The target is the flagellar secretion chaperone FliS from Sphingomonadales.

Target sequence: MLDTLARPNGGAPNNTALQSYGRIALDARVAGASPHQLIAMLYQRLESLMREAHEAARFGNSARRLRATERALTIVDGLDTTLDMKRGGDVARALHEVYGLLRSRLLDGRAEGLGEAVNSVGEIRAAWVEMAAQLRGIAAN

Starting nanobody binder, numbered sequentially: DVQLQASGGGSVQAGGSLRLSCVASQNISSMVSLGWYRQVPGSQRERVALIFAGRPIYAGSVEGRFTISRDNAKNSIYLQMNNLKPEDSAVYYCRARRANVYWGQGTQVTVSS

Structure prediction before any mutation:
């Protein structure tokens, strides 16, 4: 492993998605936190809010749905506006597309579309969480 | 609309190897994730291996035995499966995500004792 534990460059993680969020990654390093962990935490919060909006939509609770939607859109907009399209290339463009779909489902407010969006966010969140965990395991070795 | 064509399944004895291939109809470099899922009858599809943000991620049950890779010039992803076990028997699906999710048709892998 040796060489993956000792590598000083981007050889540890391929960080194309992190290149898409260069400012967030810089802030994480300044604060002493893993960039992957910060992105995963944002996705976890977003997933929670979208699940709340989905549930509220299912039960016809418009006030709760709109509050959760407003908070979710804030996170989506933050993720979208901090994308670095120059450094992130095709991956950044793909993530921008995802955020457009999430925004559309949130604004539409129908339970079926929100449920699909929750599943999409959860899948991407799980990938970020696993990547962060693998990097902690590599660093601990 | 992205089409995915999976191939390389078959029957092998335990301990054997197979290599799955999946060819995409569009450029795979623009995908958020590319990977392989598998399904046994009566169960949900489970993630086997995924390239996310350029980094491979494996299910614990296959780590060390399976290797995912891609060839952007050929719009292809691959799953090398070594030291196969009967519990690896399933239909294997390749999958690509951008905003939407695209699935390939499955390819059957059968591992005999």
């Amino acid at each position: 492993m040796l060489d993956t534990l000792a590598r000083p460059n981007g050889g540890a993680p391929n960080n194309t998605a992190l290149q898409s969020y260069g400012r967030i990654a810089l802030d994480a390093r300044v604060a002493g936190a893993s960039p992957h962990q910060l992105i995963a935490m944002l996705y976890q919060r977003l997933e929670s809010l979208m699940r709340e909006a989905h549930e509220a939509a299912r039960f016809g609770n418009s006030a709760r749905r709109l509050r959760a939607t407003e908070r979710a859109l804030t996170i989506v907009d933050g993720l979208d506006t901090t994308l670095d399209m120059k450094r992130g290339g095709d991956v950044a463009r793909a993530l921008h597309e995802v955020y457009g779909l999430l925004r559309s489902r949130l604004l539409d407010g129908r339970a079926e579309g929100l449920g699909e969006a929750v599943n999409s966010v959860g899948e991407i969140r799980a990938a970020w969480v696993e990547m962060a965990a693998q990097l902690r395991g590599i660093a601990a070795n | 609309d992205v089409q995915l064509q999976a191939s390389g399944g078959g029957s092998v004895q335990a301990g054997g190897s197979l290599r799955l291939s999946c060819v995409a109809s569009q450029n795979i470099s623009s995908m958020v994730s590319l990977g392989w899922y598998r399904q046994v009858p009566g169960s949900q599809r489970e993630r086997v291996a995924l390239i996310f943000a350029g980094r491979p991620i494996y299910a614990g049950s296959v780590e060390g035995r399976f290797t995912i890779s891609r060839d952007n010039a050929k719009n292809s992803i691959y799953l090398q499966m070594n030291n196969l076990k009967p519990e690896d028997s399933a239909v294997y699906y390749c999958r690509a995500r951008r905003a939407n999710v695209y699935w390939g048709q499955g390819t059957q892998v059968t591992v005999s004792s």

The structures and outcomes below come from computer modelling, so they are plausible predictions that no experiment has checked.

## Variant 1: F52M+R97N

With F52M+R97N, predicted affinity falls sharply. In the starting binder, Phe52 of CDR2 lies against a hydrophobic patch of target residues Ile124, Ala127, Trp128 and Met131. Arg97 of CDR3 touches the target's Ile124, hydrogen-bonds to Ser120 and forms a salt bridge with Glu123. The variant cannot be placed reliably on FliS, and either swap could be responsible. The starting sequence remains the working design.

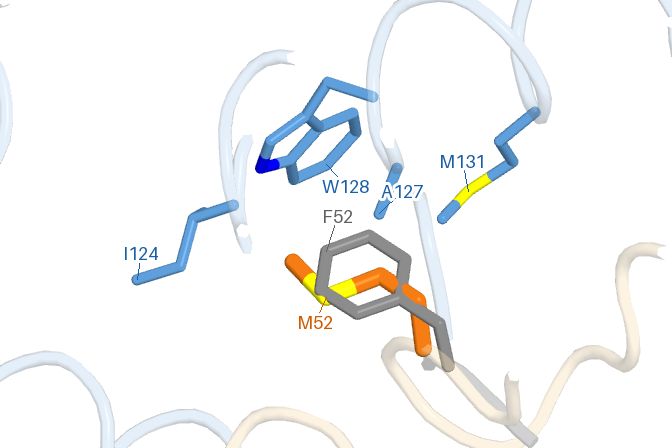
F52M beside target Ile124, Ala127, Trp128 and Met131, with the old side chain gray, the new one orange and target residues blue. The close-ups each come from a single predicted structure, whose polar contacts are dashed; the discussion ignores those that don't recur across predictions.

## Variant 2: P56R+R97H

P56R+R97H is predicted to be harmful and is dropped. Binder Pro56 only grazes target Gln134, whereas Arg97 pairs with target Glu123. Histidine is shorter and mostly uncharged, so it may give up that salt bridge, but the new complex is too uncertain to tell.

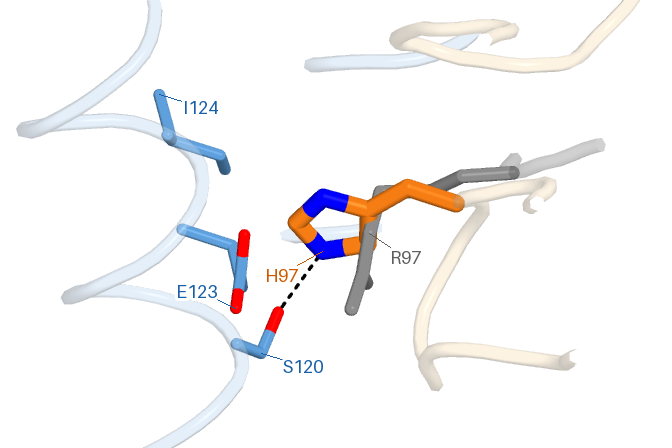
R97H near target Ser120, Glu123 and Ile124.

## Variant 3: R97K+R98N

Predicted affinity falls with R97K+R98N, and the working design stays as it is. Lysine keeps the charge at binder position 97, while asparagine removes that of Arg98, which brushes target Ala94, Glu97 and Val98. Losing a positive charge near a glutamate could be costly, although no dependable binding geometry emerges to support this.

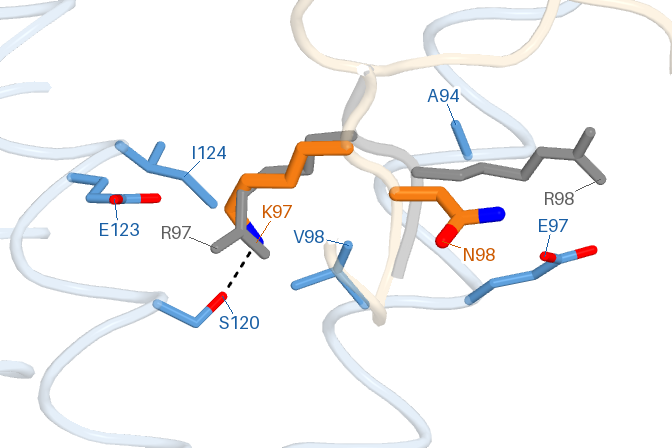
R97K+R98N with target Ala94, Glu97, Val98, Ser120 and Glu123.

## Variant 4: S30M+R97N

S30M+R97N leaves predicted affinity about the same and is not adopted. In CDR1, Met30 rests on target Glu97 where serine met Asp90, and binder Ser29 loses its hydrogen bond to that aspartate. Asn97 gives up the salt bridge but hydrogen-bonds to target Ser120 and Glu123, while binder Val32 gains contact with target Val98 and Ile124.

These changes may offset one another. Since R97N is tolerated here, F52M becomes the likelier culprit in variant 1.

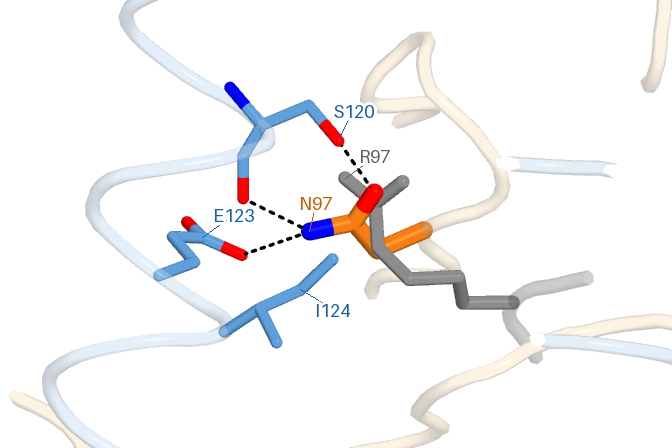
R97N alongside target Ser120, Glu123 and Ile124.

## Variant 5: A53L+R55F

With A53L+R55F in CDR2, predicted affinity rises, and both swaps enter the working design. Binder Ala53 touches target Ala17, but the longer leucine reaches Val91, Leu95 and Trp128. Phe55 lies on target Met131 and Leu135, as arginine did, without bringing a charge to that nonpolar surface.

Nearby, the backbone of binder Tyr58 gains a hydrogen bond to target Gln134, while binder Tyr37 loses one to target Glu123. A better hydrophobic match probably explains the gain, though neither swap is tested alone.

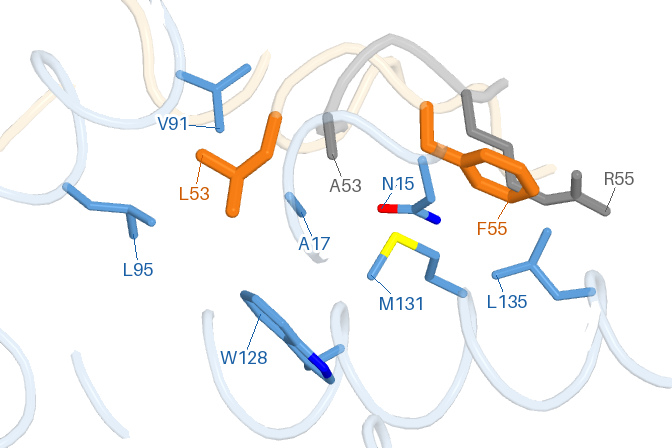
A53L+R55F among target Ala17, Val91, Leu95, Trp128, Met131 and Leu135.

## Variant 6: S29N+F52M

S29N+F52M is predicted to be very harmful and is discarded. Binder position 29 touches target Asp90 with either side chain. Met52, however, meets target Glu123 and Ala127 and lets go of Ile124, Trp128 and Met131, and binder Phe55 and Ile57 lose contacts too. Methionine is hydrophobic, but its flexible chain seems a poor substitute for a broad, rigid ring.

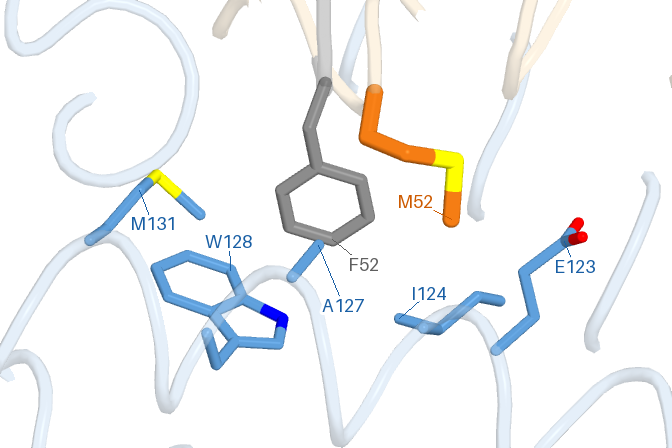
F52M against target Glu123, Ile124, Ala127, Trp128 and Met131.

## Variant 7: S30T+S33F+N100T

The combination S30T+S33F+N100T is predicted to be helpful and is carried forward. Binder Ser33 has no lasting contact with FliS, whereas Phe33 covers target Glu123, Ile124 and Ala127. Thr30 settles against target Arg93 and Ala94, where serine only skimmed the surface. Position 100 makes no steady contact before or after.

Binder Arg47 also gains a salt bridge to target Glu130, although Ile57 and Tyr58 lose their hold on target Gln134. Filling unused space with a ring is a likely benefit, but the swaps share the credit.

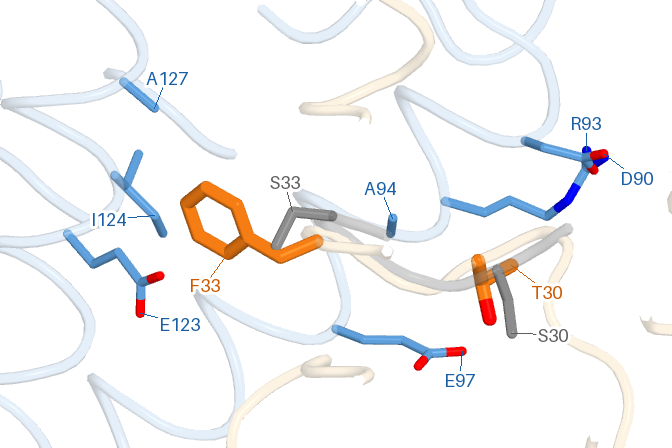
S30T+S33F facing target Arg93, Ala94, Glu123, Ile124 and Ala127.

## Variant 8: P56T+I57V

Predicted affinity falls steeply with P56T+I57V, so neither swap stays. Binder Ile57 spans target Ala127 and Glu130, and the shorter valine keeps only Glu130. Thr56 loses proline's faint touch on target Gln134, and binder Leu53 leaves target Ala17. These small losses hardly explain so large a drop. Proline may help hold CDR2 in shape.

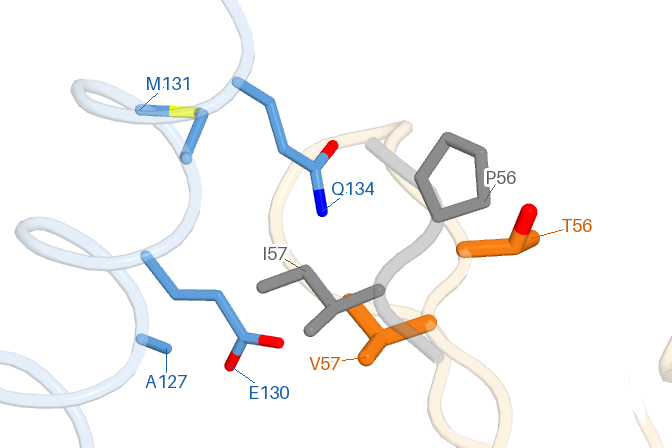
P56T+I57V near target Ala127, Glu130, Met131 and Gln134.

## Variant 9: R97K+A99V

For R97K+A99V, predicted affinity rises, and this variant becomes the working design. Binder Lys97 gives up target Asn119 but preserves the Ser120 contact and the Glu123 salt bridge. Ala99 touches target Leu101, and the branched valine extends to Glu116 and Ser120 as well. Binder Arg98 now leans on target Val98.

CDR3 thus appears to fit more snugly while keeping its charge. Lysine's acceptability here also points to R98N as the problem in variant 3, although the background differs.

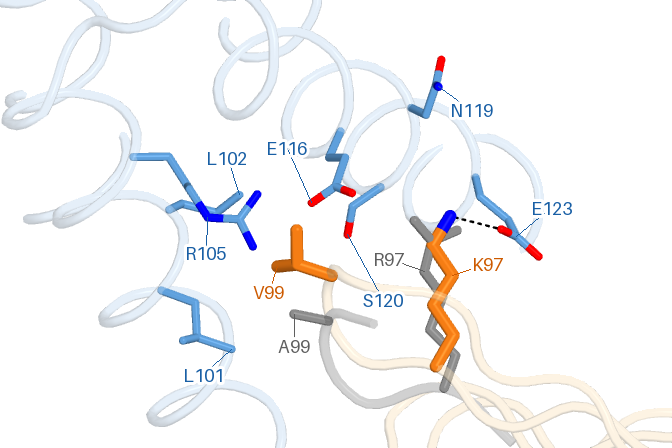
R97K+A99V with target Leu101, Glu116, Asn119, Ser120 and Glu123.

## Variant 10: T30S+F33G

T30S+F33G is predicted to be strongly harmful and is set aside. Binder Ser30 keeps threonine's hydrogen bond to target Glu97 but loses Arg93 and Ala94. Gly33 offers nothing to replace the ring on target Glu123, Ile124 and Ala127. The whole binder shifts, its Arg47 salt bridge breaks, and Phe52 leaves target Trp128. An empty space and a more flexible backbone could both contribute.

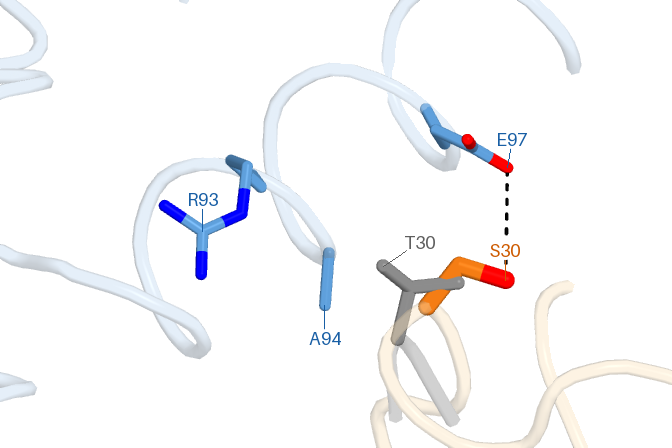
T30S next to target Arg93, Ala94 and Glu97.

## Variant 11: S29A+I51Q+L53Q

With S29A+I51Q+L53Q, predicted affinity falls, leaving the working design unchanged. Binder position 29 stays marginal, and position 51 has no stable target contact either way. Gln53 retains leucine's target neighbors, Ala17, Val91, Leu95 and Trp128, and adds a hydrogen bond to Tyr21. That bond may not repay the cost of burying a polar amide among nonpolar groups. I51Q could also disturb the nanobody's own packing.

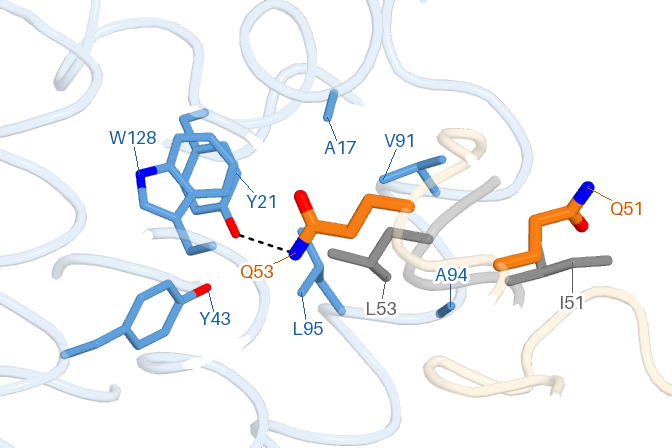
I51Q+L53Q with target Ala17, Tyr21, Val91, Leu95 and Trp128.

## Variant 12: F52I+K97R+V99A

Under F52I+K97R+V99A, predicted affinity falls a long way, and the swaps are rejected. No trustworthy arrangement of the complex is found. The CDR3 swaps simply undo variant 9, so this is variant 7 with isoleucine at binder position 52. That comparison suggests that a smaller, branched side chain cannot anchor the binder on the patch around target Trp128.

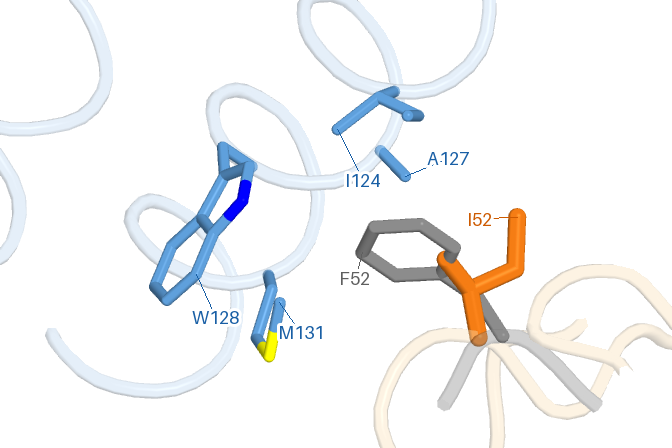
F52I beside target Ile124, Ala127, Trp128 and Met131.

## Variant 13: G54K+T100I

G54K+T100I is predicted to be harmless, but brings no clear gain and is not kept. Binder Lys54 reaches target Val91, which glycine does not. Thr100, which in the working design now hydrogen-bonds to target Arg105 and Glu116, becomes an isoleucine that merely brushes them. Binder Leu53 also loses target Ala17. The new contact may roughly balance these losses.

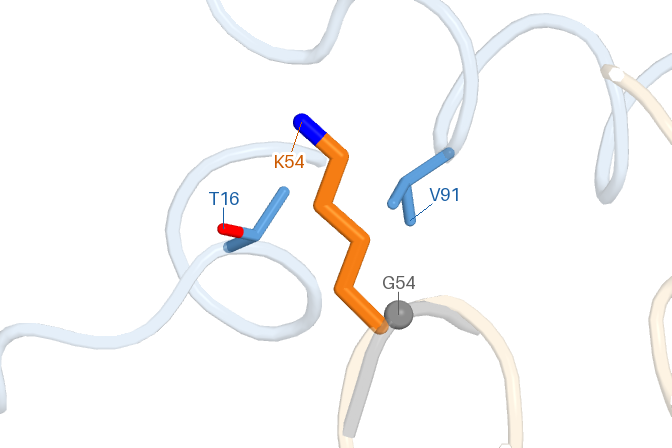
G54K near target Thr16 and Val91.

## Variant 14: G54I+P56F

The pair G54I+P56F is predicted to be harmful, so the working design stands. Binder Ile54 gains target Thr16 and Val91, while Phe56 scarcely reaches target Gln134. Meanwhile, binder Phe52, Leu53 and Phe55 lose target Met131, Ala17 and Gln134, respectively. Glycine and proline have unusual backbone preferences, and replacing both may distort the loop.

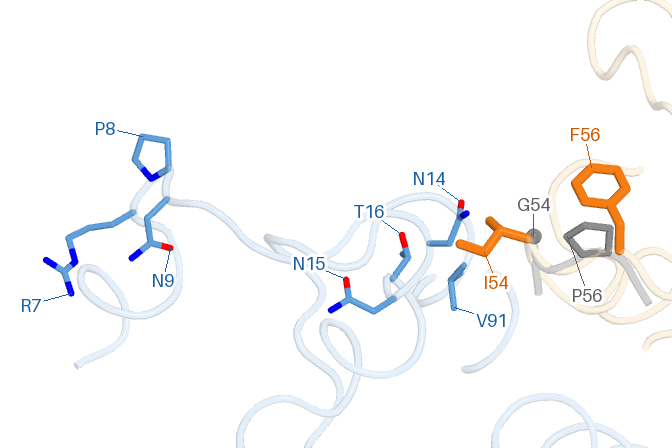
G54I+P56F with target Arg7, Pro8, Thr16 and Val91.

## Variant 15: F52V+F55K+P56Q

Predicted affinity falls heavily with F52V+F55K+P56Q, which is not retained. Of the target patch under binder Phe52, valine keeps only Ala127. Lys55 holds target Met131 but loses Gln134 and Leu135, and Gln56 finds no steady partner. The binder moves, separating its Arg47 from target Glu130. Removing both rings probably takes away much of CDR2's hydrophobic grip.

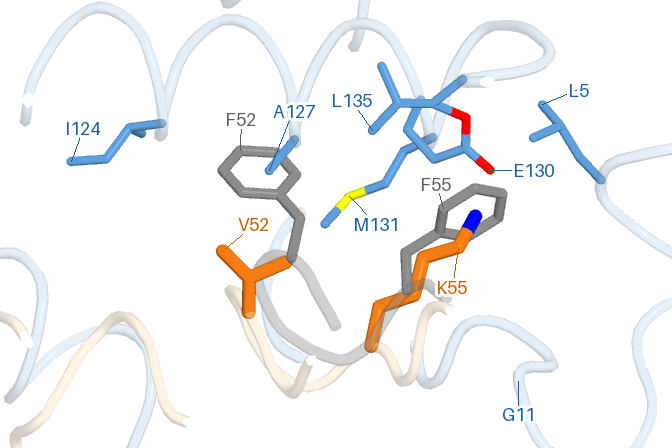
F52V+F55K opposite target Ile124, Ala127, Glu130, Met131 and Leu135.

## What FliS wants from a binder

The best design is variant 9, which carries S30T+S33F+A53L+R55F+R97K+A99V+N100T and is predicted to bind far better than the start.

Its sequence: DVQLQASGGGSVQAGGSLRLSCVASQNISTMVFLGWYRQVPGSQRERVALIFLGFPIYAGSVEGRFTISRDNAKNSIYLQMNNLKPEDSAVYYCRAKRVTVYWGQGTQVTVSS

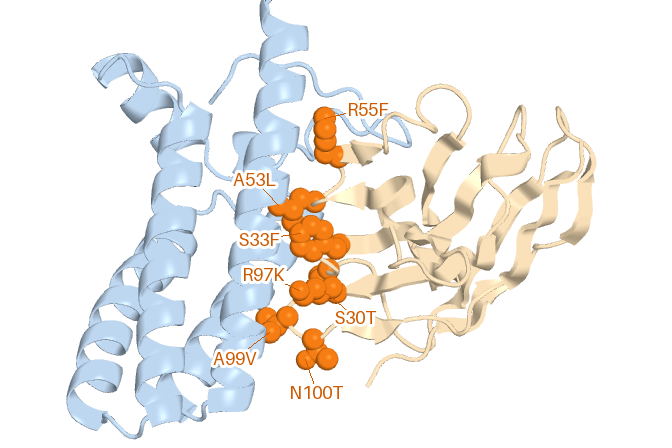
The final complex, with the target pale blue, the binder pale orange and side chains that differ from the start as orange spheres.

The predictions favor a hydrophobic center laid against the target's helices. Binder Phe52 covers target Ile124, Ala127, Trp128 and Met131, with Phe33 sharing part of that patch. Nonpolar side chains extend it on both sides, Leu53 toward target Val91 and Leu95, and Phe55 toward target Met131 and Leu135.

Around this center, the favored design meets acidic residues with positive charges: binder Arg47 pairs with target Glu130, Arg95 and Lys97 with target Glu123, and Arg98 with target Glu97. Compact side chains complete the edge, with binder Val99 against target Leu101 and threonines at 30 and 100 supplying hydrogen bonds. Position 97 appears to accept several polar residues, and Thr100 seems replaceable.

The predictions disfavor every variant that replaces binder Phe52. They also argue against stripping the ring from position 33, making 53 polar, shortening Ile57, neutralizing Arg98 or replacing Pro56, which may shape its loop despite making little contact. These warnings all come from combined swaps, so they are firmest at Phe52 and Pro56, where different combinations repeatedly lower predicted affinity.